E74 is the residue to notice first here: an acidic side chain on a strand, in a patch that is otherwise mostly greasy or neutral. Around it sit I114, V130, L131 and V148, the backbone-rich stretch G32 to S34, a second acid (E71) and one lysine (K134). The target is the bacterial NADH-FMN oxidoreductase RutF, a flavin reductase.

Target sequence: MSCPDKKMKTVVGRDVSALLNPRLAILVTCCGLSGKRNLLTVAWHTPLSHEPPCLGIAISPKRYSHQMIVESGEFVVNILGQSMQSKVKFCGHYSGVDTEKFDCLKLKTEQAKIVSPPVLTEALGYLECVLIDKKSIGDHTLFVGQVVHAQVNQDSFSNAWEGSVFGDSPLLCLQRQRYGVCVE

The binder is a 71-residue helical minibinder that docks through helix 1 and helix 4. Helix 1 brings L2, I5, Y6 and V9; helix 4 brings Q46, R50, V53, L56 and R57.

Starting design: NLLEIYADVIPRFKEPYEEAARYVEENRSADEFREYLAGLDDLDEQEKRRLVVFFLRLAEEQREAEEAAAR

Predicted complex (target, then binder):
């Protein structure tokens, strides 16, 4: 049933994918040779399988972390709360040579259970991934990872993310450099 | 246990993963491991590089464990 007052506009270019926001803003950590490590903010991600648990992330080959993931075959998906917004924003905006962002942002890390990249201790949850496939699609690579270990802060999640007046809520990407949280 | 997890995820890597662990246990070099991989015709160059990274990770973990034990 059409609405006579409805006005549509054509969406082109980078605005096309923006229609799929909001979506979680995740930080992907990766590790290369000799303990070299990096991270980047990713908004382009998806669950792909329940059994085994698999997910996908889309990353430009221009990012330094892209080569690290190809070579190591491992990455960690870190889900951060609103309290970490400034650090998430920095990791999404900084597109040059990936530097020691961990030290610059004073990010606390710990050793992952299974894979080599670090876990961010301030994450609300994390998923340790082993790369099982990749595909070049236009100007991004889809990395398919099997989740081999996952943990979540029990105060933030039962069988879904719990909104809390006193708790930290998962950060959502609204578009480039704009973030928010879900409010009930 | 770690080796079993990785082999279960990518079964065709099982033998190369096991060989990496054996090379590390025997204190053999990364170049020796690369030579082993060069003899495998069913892996491409990116897969071989990924296995070298796995080897180097195992070697580093062994070194760290030995240093911790010496303390």
């Amino acid at each position: 049933m059409s609405c006579p007052d409805k006005k549509m506009k054509t969406v082109v270019g980078r605005d096309v994918s923006a229609l799929l926001n909001p979506r979680l803003a995740i930080l992907v950590t990766c590790c290369g040779l000799s303990g070299k490590r990096n991270l980047l903010t990713v908004a382009w991600h998806t669950p792909l399988s329940h059994e085994p648990p698999c997910l996908g992330i889309a990353i430009s080959p221009k990012r330094y972390s892209h080569q690290m993931i190809v070579e190591s075959g491992e990455f960690v998906v870190n889900i951060l709360g609103q309290s970490m917004q400034s650090k998430v924003k920095f990791c999404g905006h900084y597109s040059g040579v990936d530097t020691e962002k961990f030290d610059c942002l004073k990010l606390k890390t710990e050793q992952a259970k299974i894979v080599s990249p670090p876990v961010l201790t301030e994450a609300l949850g994390y998923l340790e991934c082993v790369l099982i496939d990749k595909k070049s699609i236009g100007d991004h690579t889809l990395f398919v990872g099997q989740v081999v270990h996952a943990q979540v802060n029990q105060d933030s999640f039962s069988n879904a993310w719990e909104g809390s007046v006193f708790g930290d809520s998962p950060l959502l990407c609204l578009q480039r450099q704009r973030y928010g949280v879900c409010v009930e | 246990n770690l080796l079993e997890i990785y082999a279960d995820v990518i079964p065709r890597f099982k033998e190369p993963y096991e060989e990496a662990a054996r090379y590390v246990e025997e204190n053999r070099s990364a170049d020796e491991f690369r030579e082993y991989l060069a003899g495998l015709d069913d892996l491409d160059e990116q897969e071989k590089r990924r296995l070298v990274v796995f080897f180097l990770r195992l070697a580093e973990e062994q070194r760290e464990a030995e240093e911790a034990a010496a303390r």

Every structure and every outcome below is a computer model's estimate, not a lab measurement, so whether any of these designs really binds is unknown. The starting design is the first "current lead", and each edit is judged against the lead of the moment.

### Design 1: I10->F

So here's the deal with the I10->F variant: it's predicted to bind the target worse. I10 sits in the loop after helix 1 and only grazes the target's V130 and L131. F10 gets no reliable placement in the model, so there are no new contacts to read. The bulkier ring may simply fit poorly. The lead stays.

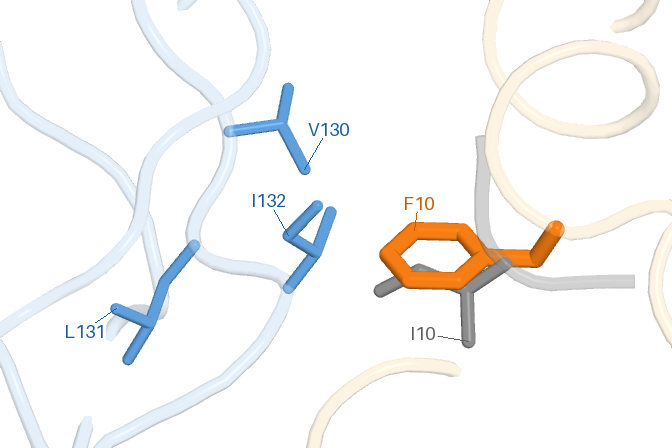
Close-up of I10->F, old side chain gray, new one orange, and target residues V130, L131 and I132 in blue. Only one of the repeated predictions is pictured each time, with dashes for its possible hydrogen bonds; the text counts only contacts that most of the models share.

### Design 2: R57->V

R57->V binding outlook: strongly negative, as predicted. On helix 4, R57 makes a salt bridge with the target's E74 and hydrogen-bonds to S116. V57 has no dependable pose, but valine has neither charge nor hydrogen-bonding groups in its side chain, which probably explains the drop. The lead is unchanged.

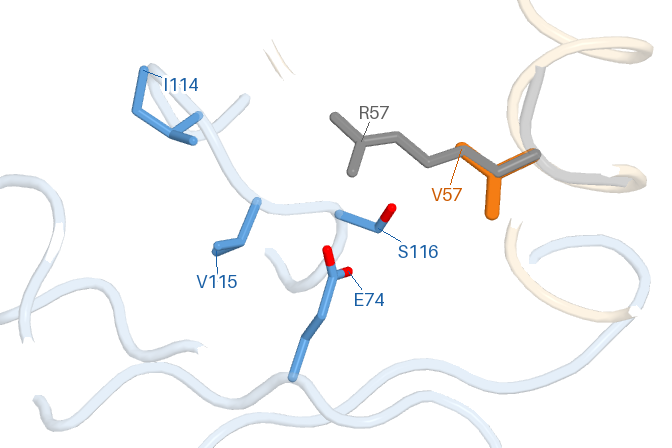
Close-up of R57->V, laid onto the earlier design's pose, with target residues E74, I114, V115 and S116.

### Design 3: R50->N

The binder is changed by R50->N. What follows for predicted binding is a large impairment. R50, on helix 4, packs against the target's E71, G73 and L131, and its side chain hydrogen-bonds to the backbone of G73 and L131. N50 can't be placed with confidence. Asparagine is shorter and uncharged, so it likely can't cover the same ground. R50 stays in the lead.

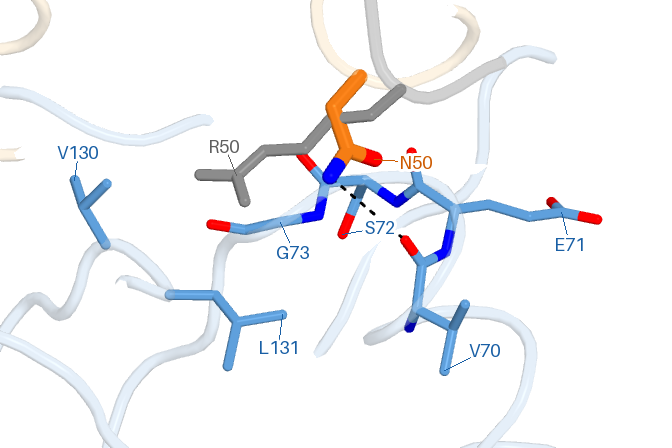
Close-up of R50->N with target residues V70, E71, S72, G73, V130 and L131.

### Design 4: I5->T and I10->L

In the I5->T, I10->L variant, the predicted interaction with the target is weakened. I5 on helix 1 packs on I114 and V148, while I10 touches V130 and L131 only lightly. Neither new side chain has a trustworthy position. Threonine's polarity may suit that greasy pair badly, but the edits come together, so the blame can't be assigned. Neither is kept.

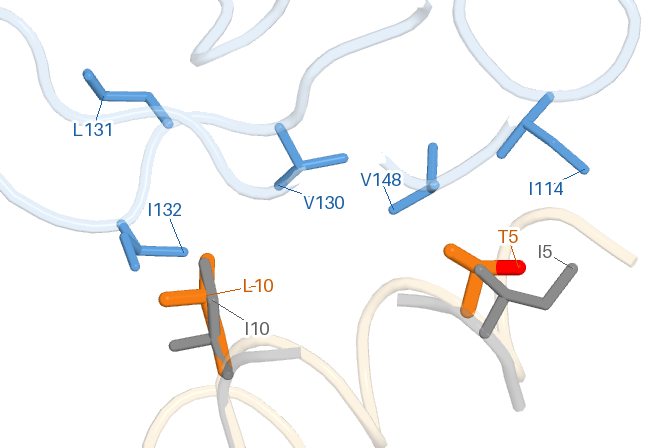
Close-up of I5->T and I10->L with target residues I114, V130, L131, I132 and V148.

### Design 5: R50->Q

The R50->Q variant is modelled as engaging the target far less strongly than the current lead does. The contacts at stake are the same as for asparagine: packing on E71, G73 and L131, plus the hydrogen bonds to backbone. Q50 is longer than N50 but still neutral, and the model is again unsure where it goes. Arginine's positive charge near E71 may be part of what's missing. The lead stands.

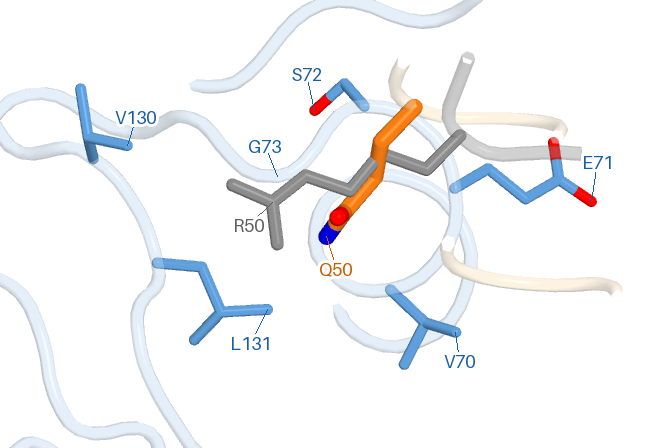
Close-up of R50->Q with target residues V70, E71, S72, G73, V130 and L131.

### Design 6: Q46->D and V53->H

According to the structural model, Q46->D with V53->H increases binding to the target, and the pair becomes the current lead. Both sit on helix 4. Q46 packs on V70 and hydrogen-bonds to K134; D46 keeps V70 and forms a salt bridge with K134, a natural match of opposite charges. V53 packs on L33, E71 and S72; H53 keeps L33 and S72. R57 loses its hydrogen bond to S116, while R50's backbone gains one with the backbone of E71. Which edit helps, or whether both do, isn't separated.

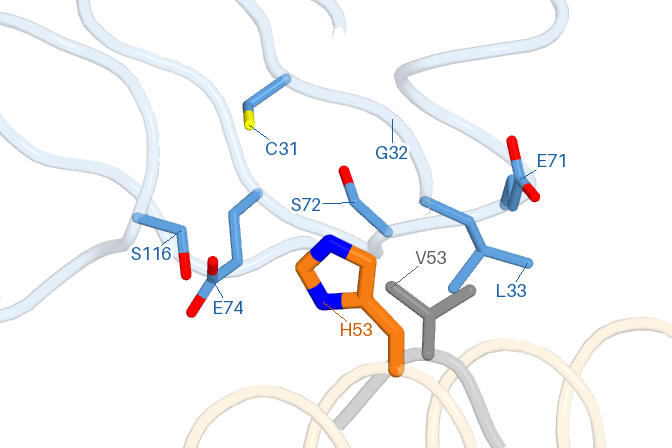
Close-up of V53->H with target residues C31, G32, L33, E71, S72, E74 and S116.

### Design 7: R49->S and R57->T

So here's the deal with the R49->S, R57->T variant: it's expected to bind the target worse. R49 on helix 4 only brushes Q67 and E71, and S49 still brushes E71. R57 now hydrogen-bonds to the backbone of I114, whereas T57 just grazes L33. The shorter, uncharged threonine is the likelier culprit, though the pair isn't split here. Both arginines stay.

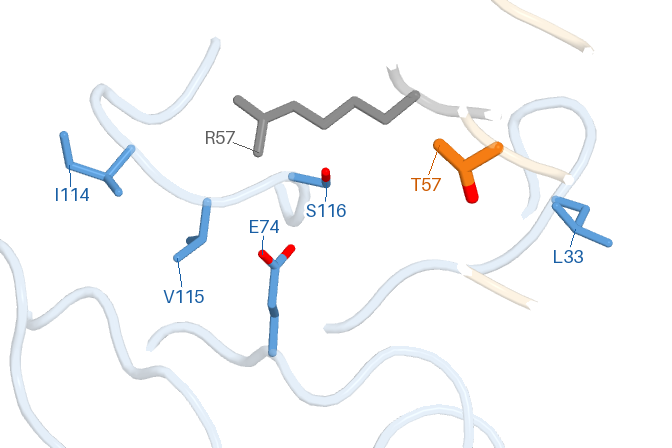
Close-up of R57->T with target residues L33, E74, I114, V115 and S116.

### Design 8: L2->E and Y6->F

L2->E plus Y6->F binding outlook: predicted to be strongly negative. On helix 1, L2 packs on I114. Y6 packs on E74 and I114 and hydrogen-bonds to E74 and to the backbone of I114. Neither replacement gets a confident position. Phenylalanine keeps the ring but lacks the hydroxyl, so those hydrogen bonds can't be remade, yet this double edit can't say how much that matters. The lead holds.

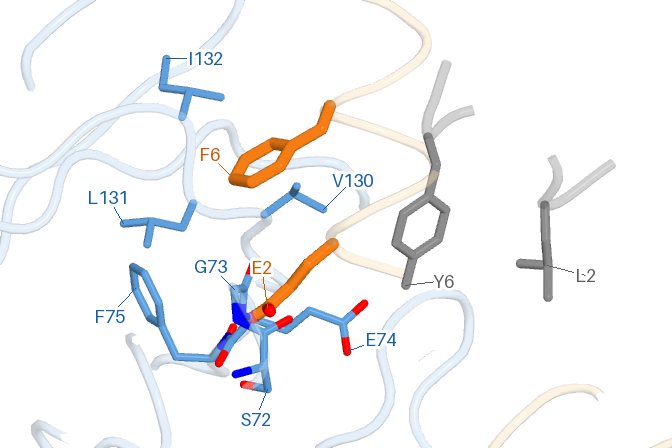
Close-up of L2->E and Y6->F, laid onto the earlier design's pose, with target residues S72, G73, E74, F75, V130, L131 and I132.

### Design 9: L2->E

The binder is changed by L2->E alone. What follows for computed binding is, again, a large impairment. So this edit is enough to sink the prediction without any help from Y6->F. L2 packs on I114, and E2 has no settled pose. A negative charge beside a greasy side chain is a plausible problem. L2 remains.

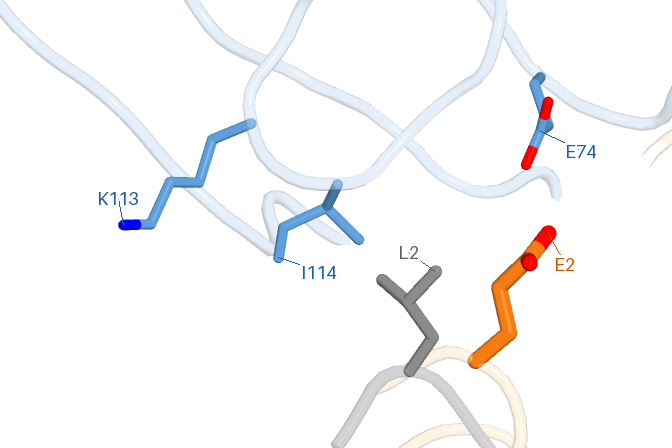
Close-up of L2->E, laid onto the earlier design's pose, with target residues E74, K113 and I114.

### Design 10: L2->R

In the L2->R variant, the predicted interaction with the target is strengthened by a large margin, and R2 joins the current lead. Oddly, R2 itself does little: it only skims I114 and S116, where L2 packed on I114. Elsewhere, D46 now packs on K134, R50 on E71 and H53 on G32, while R57 loses its hydrogen bond to the backbone of I114. The direct contacts don't explain a gain this big.

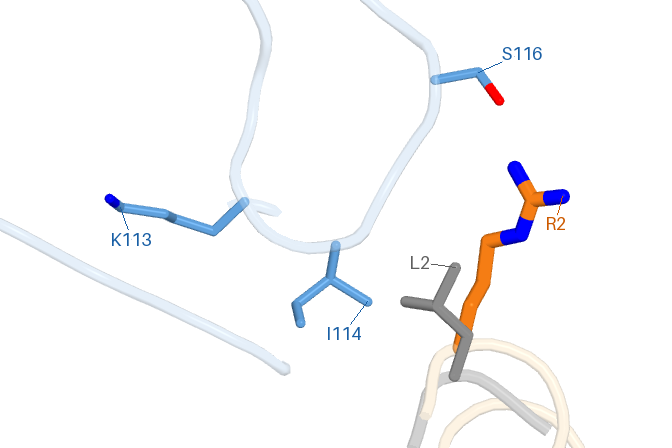
Close-up of L2->R with target residues K113, I114 and S116.

### Design 11: L43->V

The L43->V variant is predicted to engage the target far less strongly than the current lead does. L43 lies in the loop before helix 4 and has no steady contact with the target, and V43 has no reliable pose. The interface can't explain this one; perhaps the smaller side chain disturbs the binder's own packing. L43 stays.

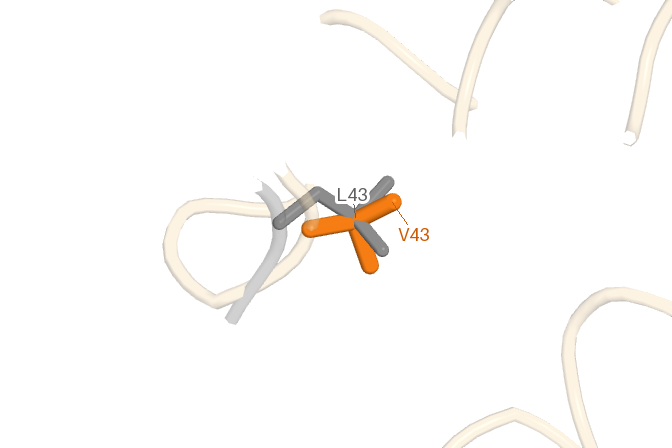
Close-up of L43->V, with no target residue close enough to be drawn.

### Design 12: D46->S

According to the structural model, D46->S leaves binding to the target essentially unaffected. D46 packs on K134 and forms a salt bridge with it; S46 keeps only a hydrogen bond to that lysine. R50 also loses its packing on E71. That polar link to K134 may be enough here, with or without full charge. With no gain, D46 is retained.

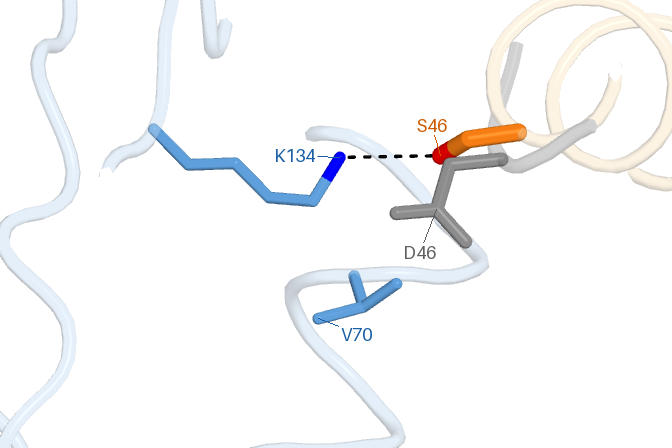
Close-up of D46->S with target residues V70 and K134.

### Design 13: I10->F, on the newer lead

So here's the deal with the I10->F variant this time: it's predicted to bind the target much worse. F10 does have visible contacts now, packing on V130 and I132 where I10 only grazes V130, L131 and I132. But R50 loses its packing on E71 and its hydrogen bond to the backbone of G73, and D46 loses its packing on K134. The large ring may gain locally while upsetting helix 4. I10 stays.

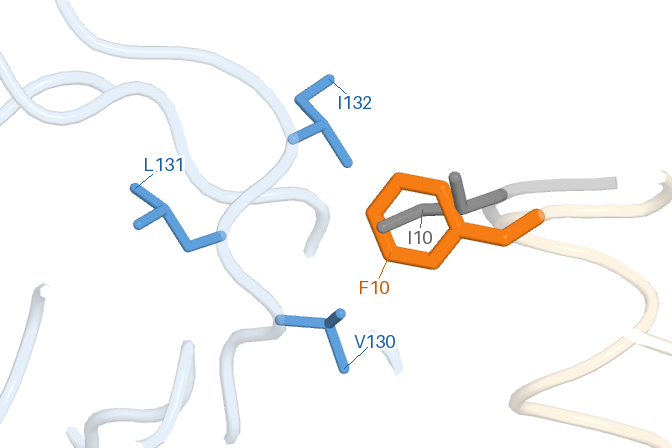
Close-up of I10->F on the newer lead, with target residues V130, L131 and I132.

### Design 14: R50->H and R57->T

R50->H plus R57->T binding outlook: strongly negative in the model. R50 gives up its contacts with G73 and L131; H50 packs on S72, hydrogen-bonds to that residue's backbone, and makes a backbone-to-backbone hydrogen bond with E71. R57 hydrogen-bonds to S116 and to the backbone of G32, and T57 keeps only S116. Both replacements are shorter than arginine, which likely costs reach, but the shares can't be divided. Neither is adopted.

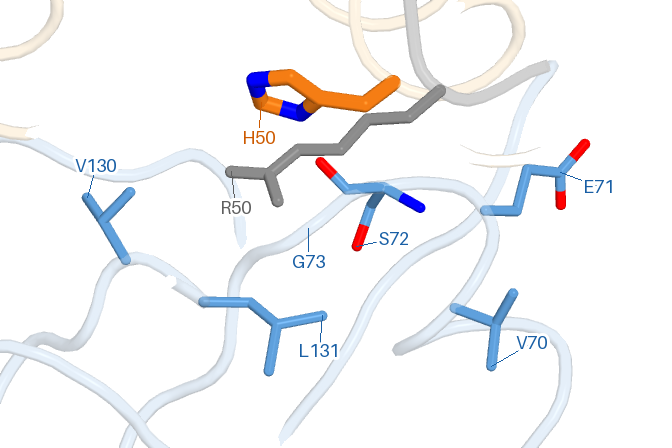
Close-up of R50->H with target residues V70, E71, S72, G73, V130 and L131.

### Design 15: D46->E

The binder is changed by D46->E. What follows for predicted binding is no real net effect. E46 keeps the salt bridge with K134 and packs on V70 instead of on the lysine. R2 gains packing on I114, while R50 loses its packing on E71. Same charge, slightly longer side chain, similar result. D46 remains in the lead.

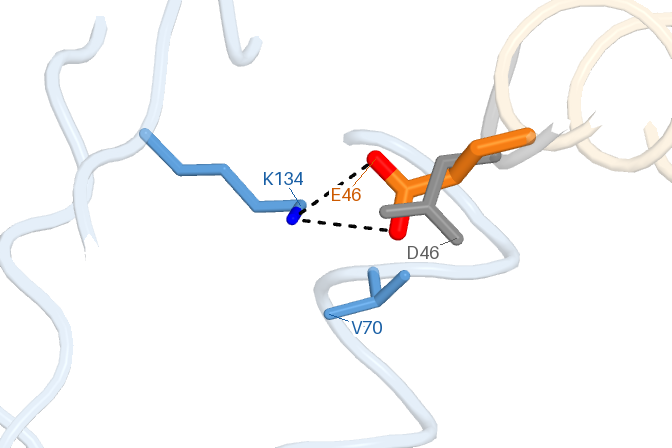
Close-up of D46->E with target residues V70 and K134.

### Design 16: R2->I

In the R2->I variant, the predicted interaction with the target is weakened. I2 skims K113 and I114, about as lightly as R2 skims I114 and S116. Further off, R57 loses packing on S116 and E60 loses packing on L33. Being greasy next to I114 evidently isn't enough in the model, though the contacts don't show why arginine does better. R2 stays.

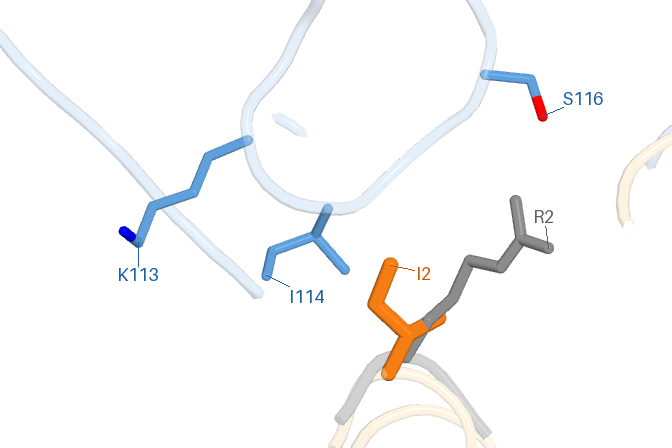
Close-up of R2->I with target residues K113, I114 and S116.

### Design 17: R57->S

The R57->S variant is modelled as engaging the target less strongly than the current lead does. R57's hydrogen bonds to S116 and to the backbone of G32 disappear, and S57 merely grazes L33. Y6 also loses its packing on E74. Serine is polar but small, so lost reach is the likely reason. R57 is kept.

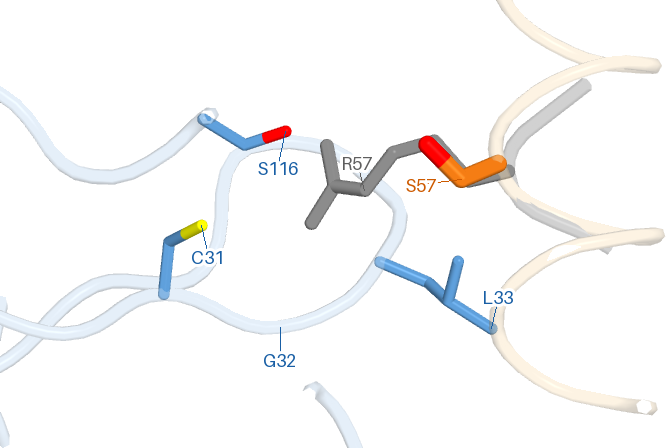
Close-up of R57->S with target residues C31, G32, L33 and S116.

### Design 18: E60->R and E61->Y

According to the structural model, E60->R with E61->Y sharply decreases binding to the target. E60, on helix 4, packs on L33 and hydrogen-bonds to both the side chain and backbone of S34; R60 only packs on S34. E61 has no steady contact, and Y61 barely reaches S116. Losing E60's hydrogen bonds is a plausible cause, but the edits aren't separated. The lead stays.

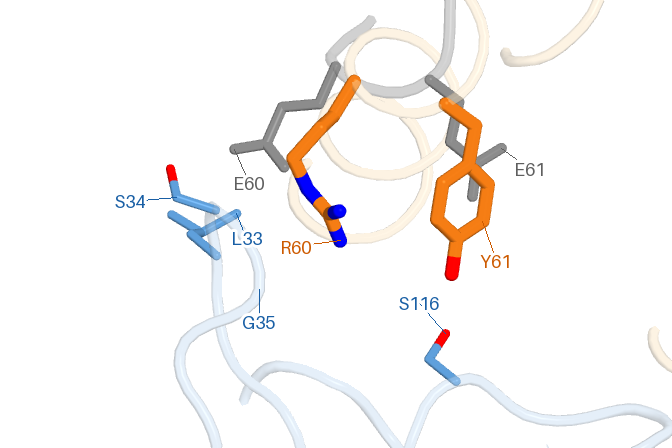
Close-up of E60->R and E61->Y with target residues L33, S34, G35 and S116.

### Where it ends up

The best design overall is the starting binder with L2->R, Q46->D and V53->H, predicted to bind far better than the start.

Final design: NRLEIYADVIPRFKEPYEEAARYVEENRSADEFREYLAGLDDLDEDEKRRLVHFFLRLAEEQREAEEAAAR

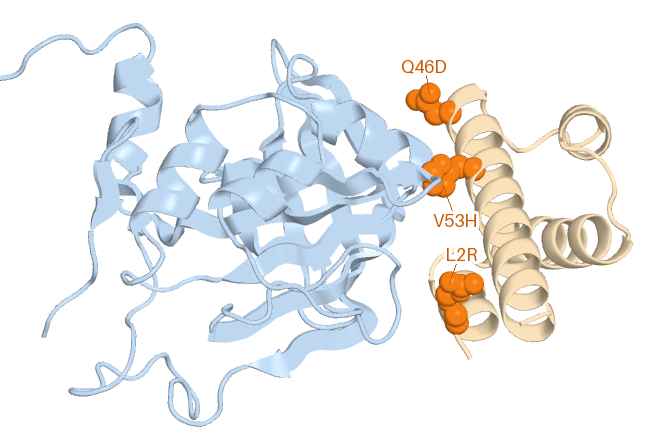
The whole final complex, target pale blue and binder pale orange, with the side chains that differ from the start as orange spheres.

### What this target wants from a binder

The predictions favor two long, positively charged side chains on helix 4. R50 covers E71, G73 and L131, and N and Q there both do far worse; H also fails, though alongside another edit. R57 serves the S116 and G32 area, and V and S each cost predicted binding on their own, so avoid short or greasy replacements.

Opposite K134, position 46 wants a polar partner: D, E and S come out about equal. H53 fits the L33 and S72 surface, but its benefit was never separated from that of D46. E60 looks worth keeping for S34, with the same kind of doubt.

On helix 1, the model favors arginine at position 2 over leucine, isoleucine and especially glutamate, for reasons the contacts don't reveal. I5 and V9 supply greasy packing on I114, V148 and V130, and Y6 adds a hydrogen bond to E74; the evidence for I5 and Y6 comes only from paired edits, and V9 was never varied. Avoid phenylalanine at position 10, and leave L43 alone even though it doesn't touch the target.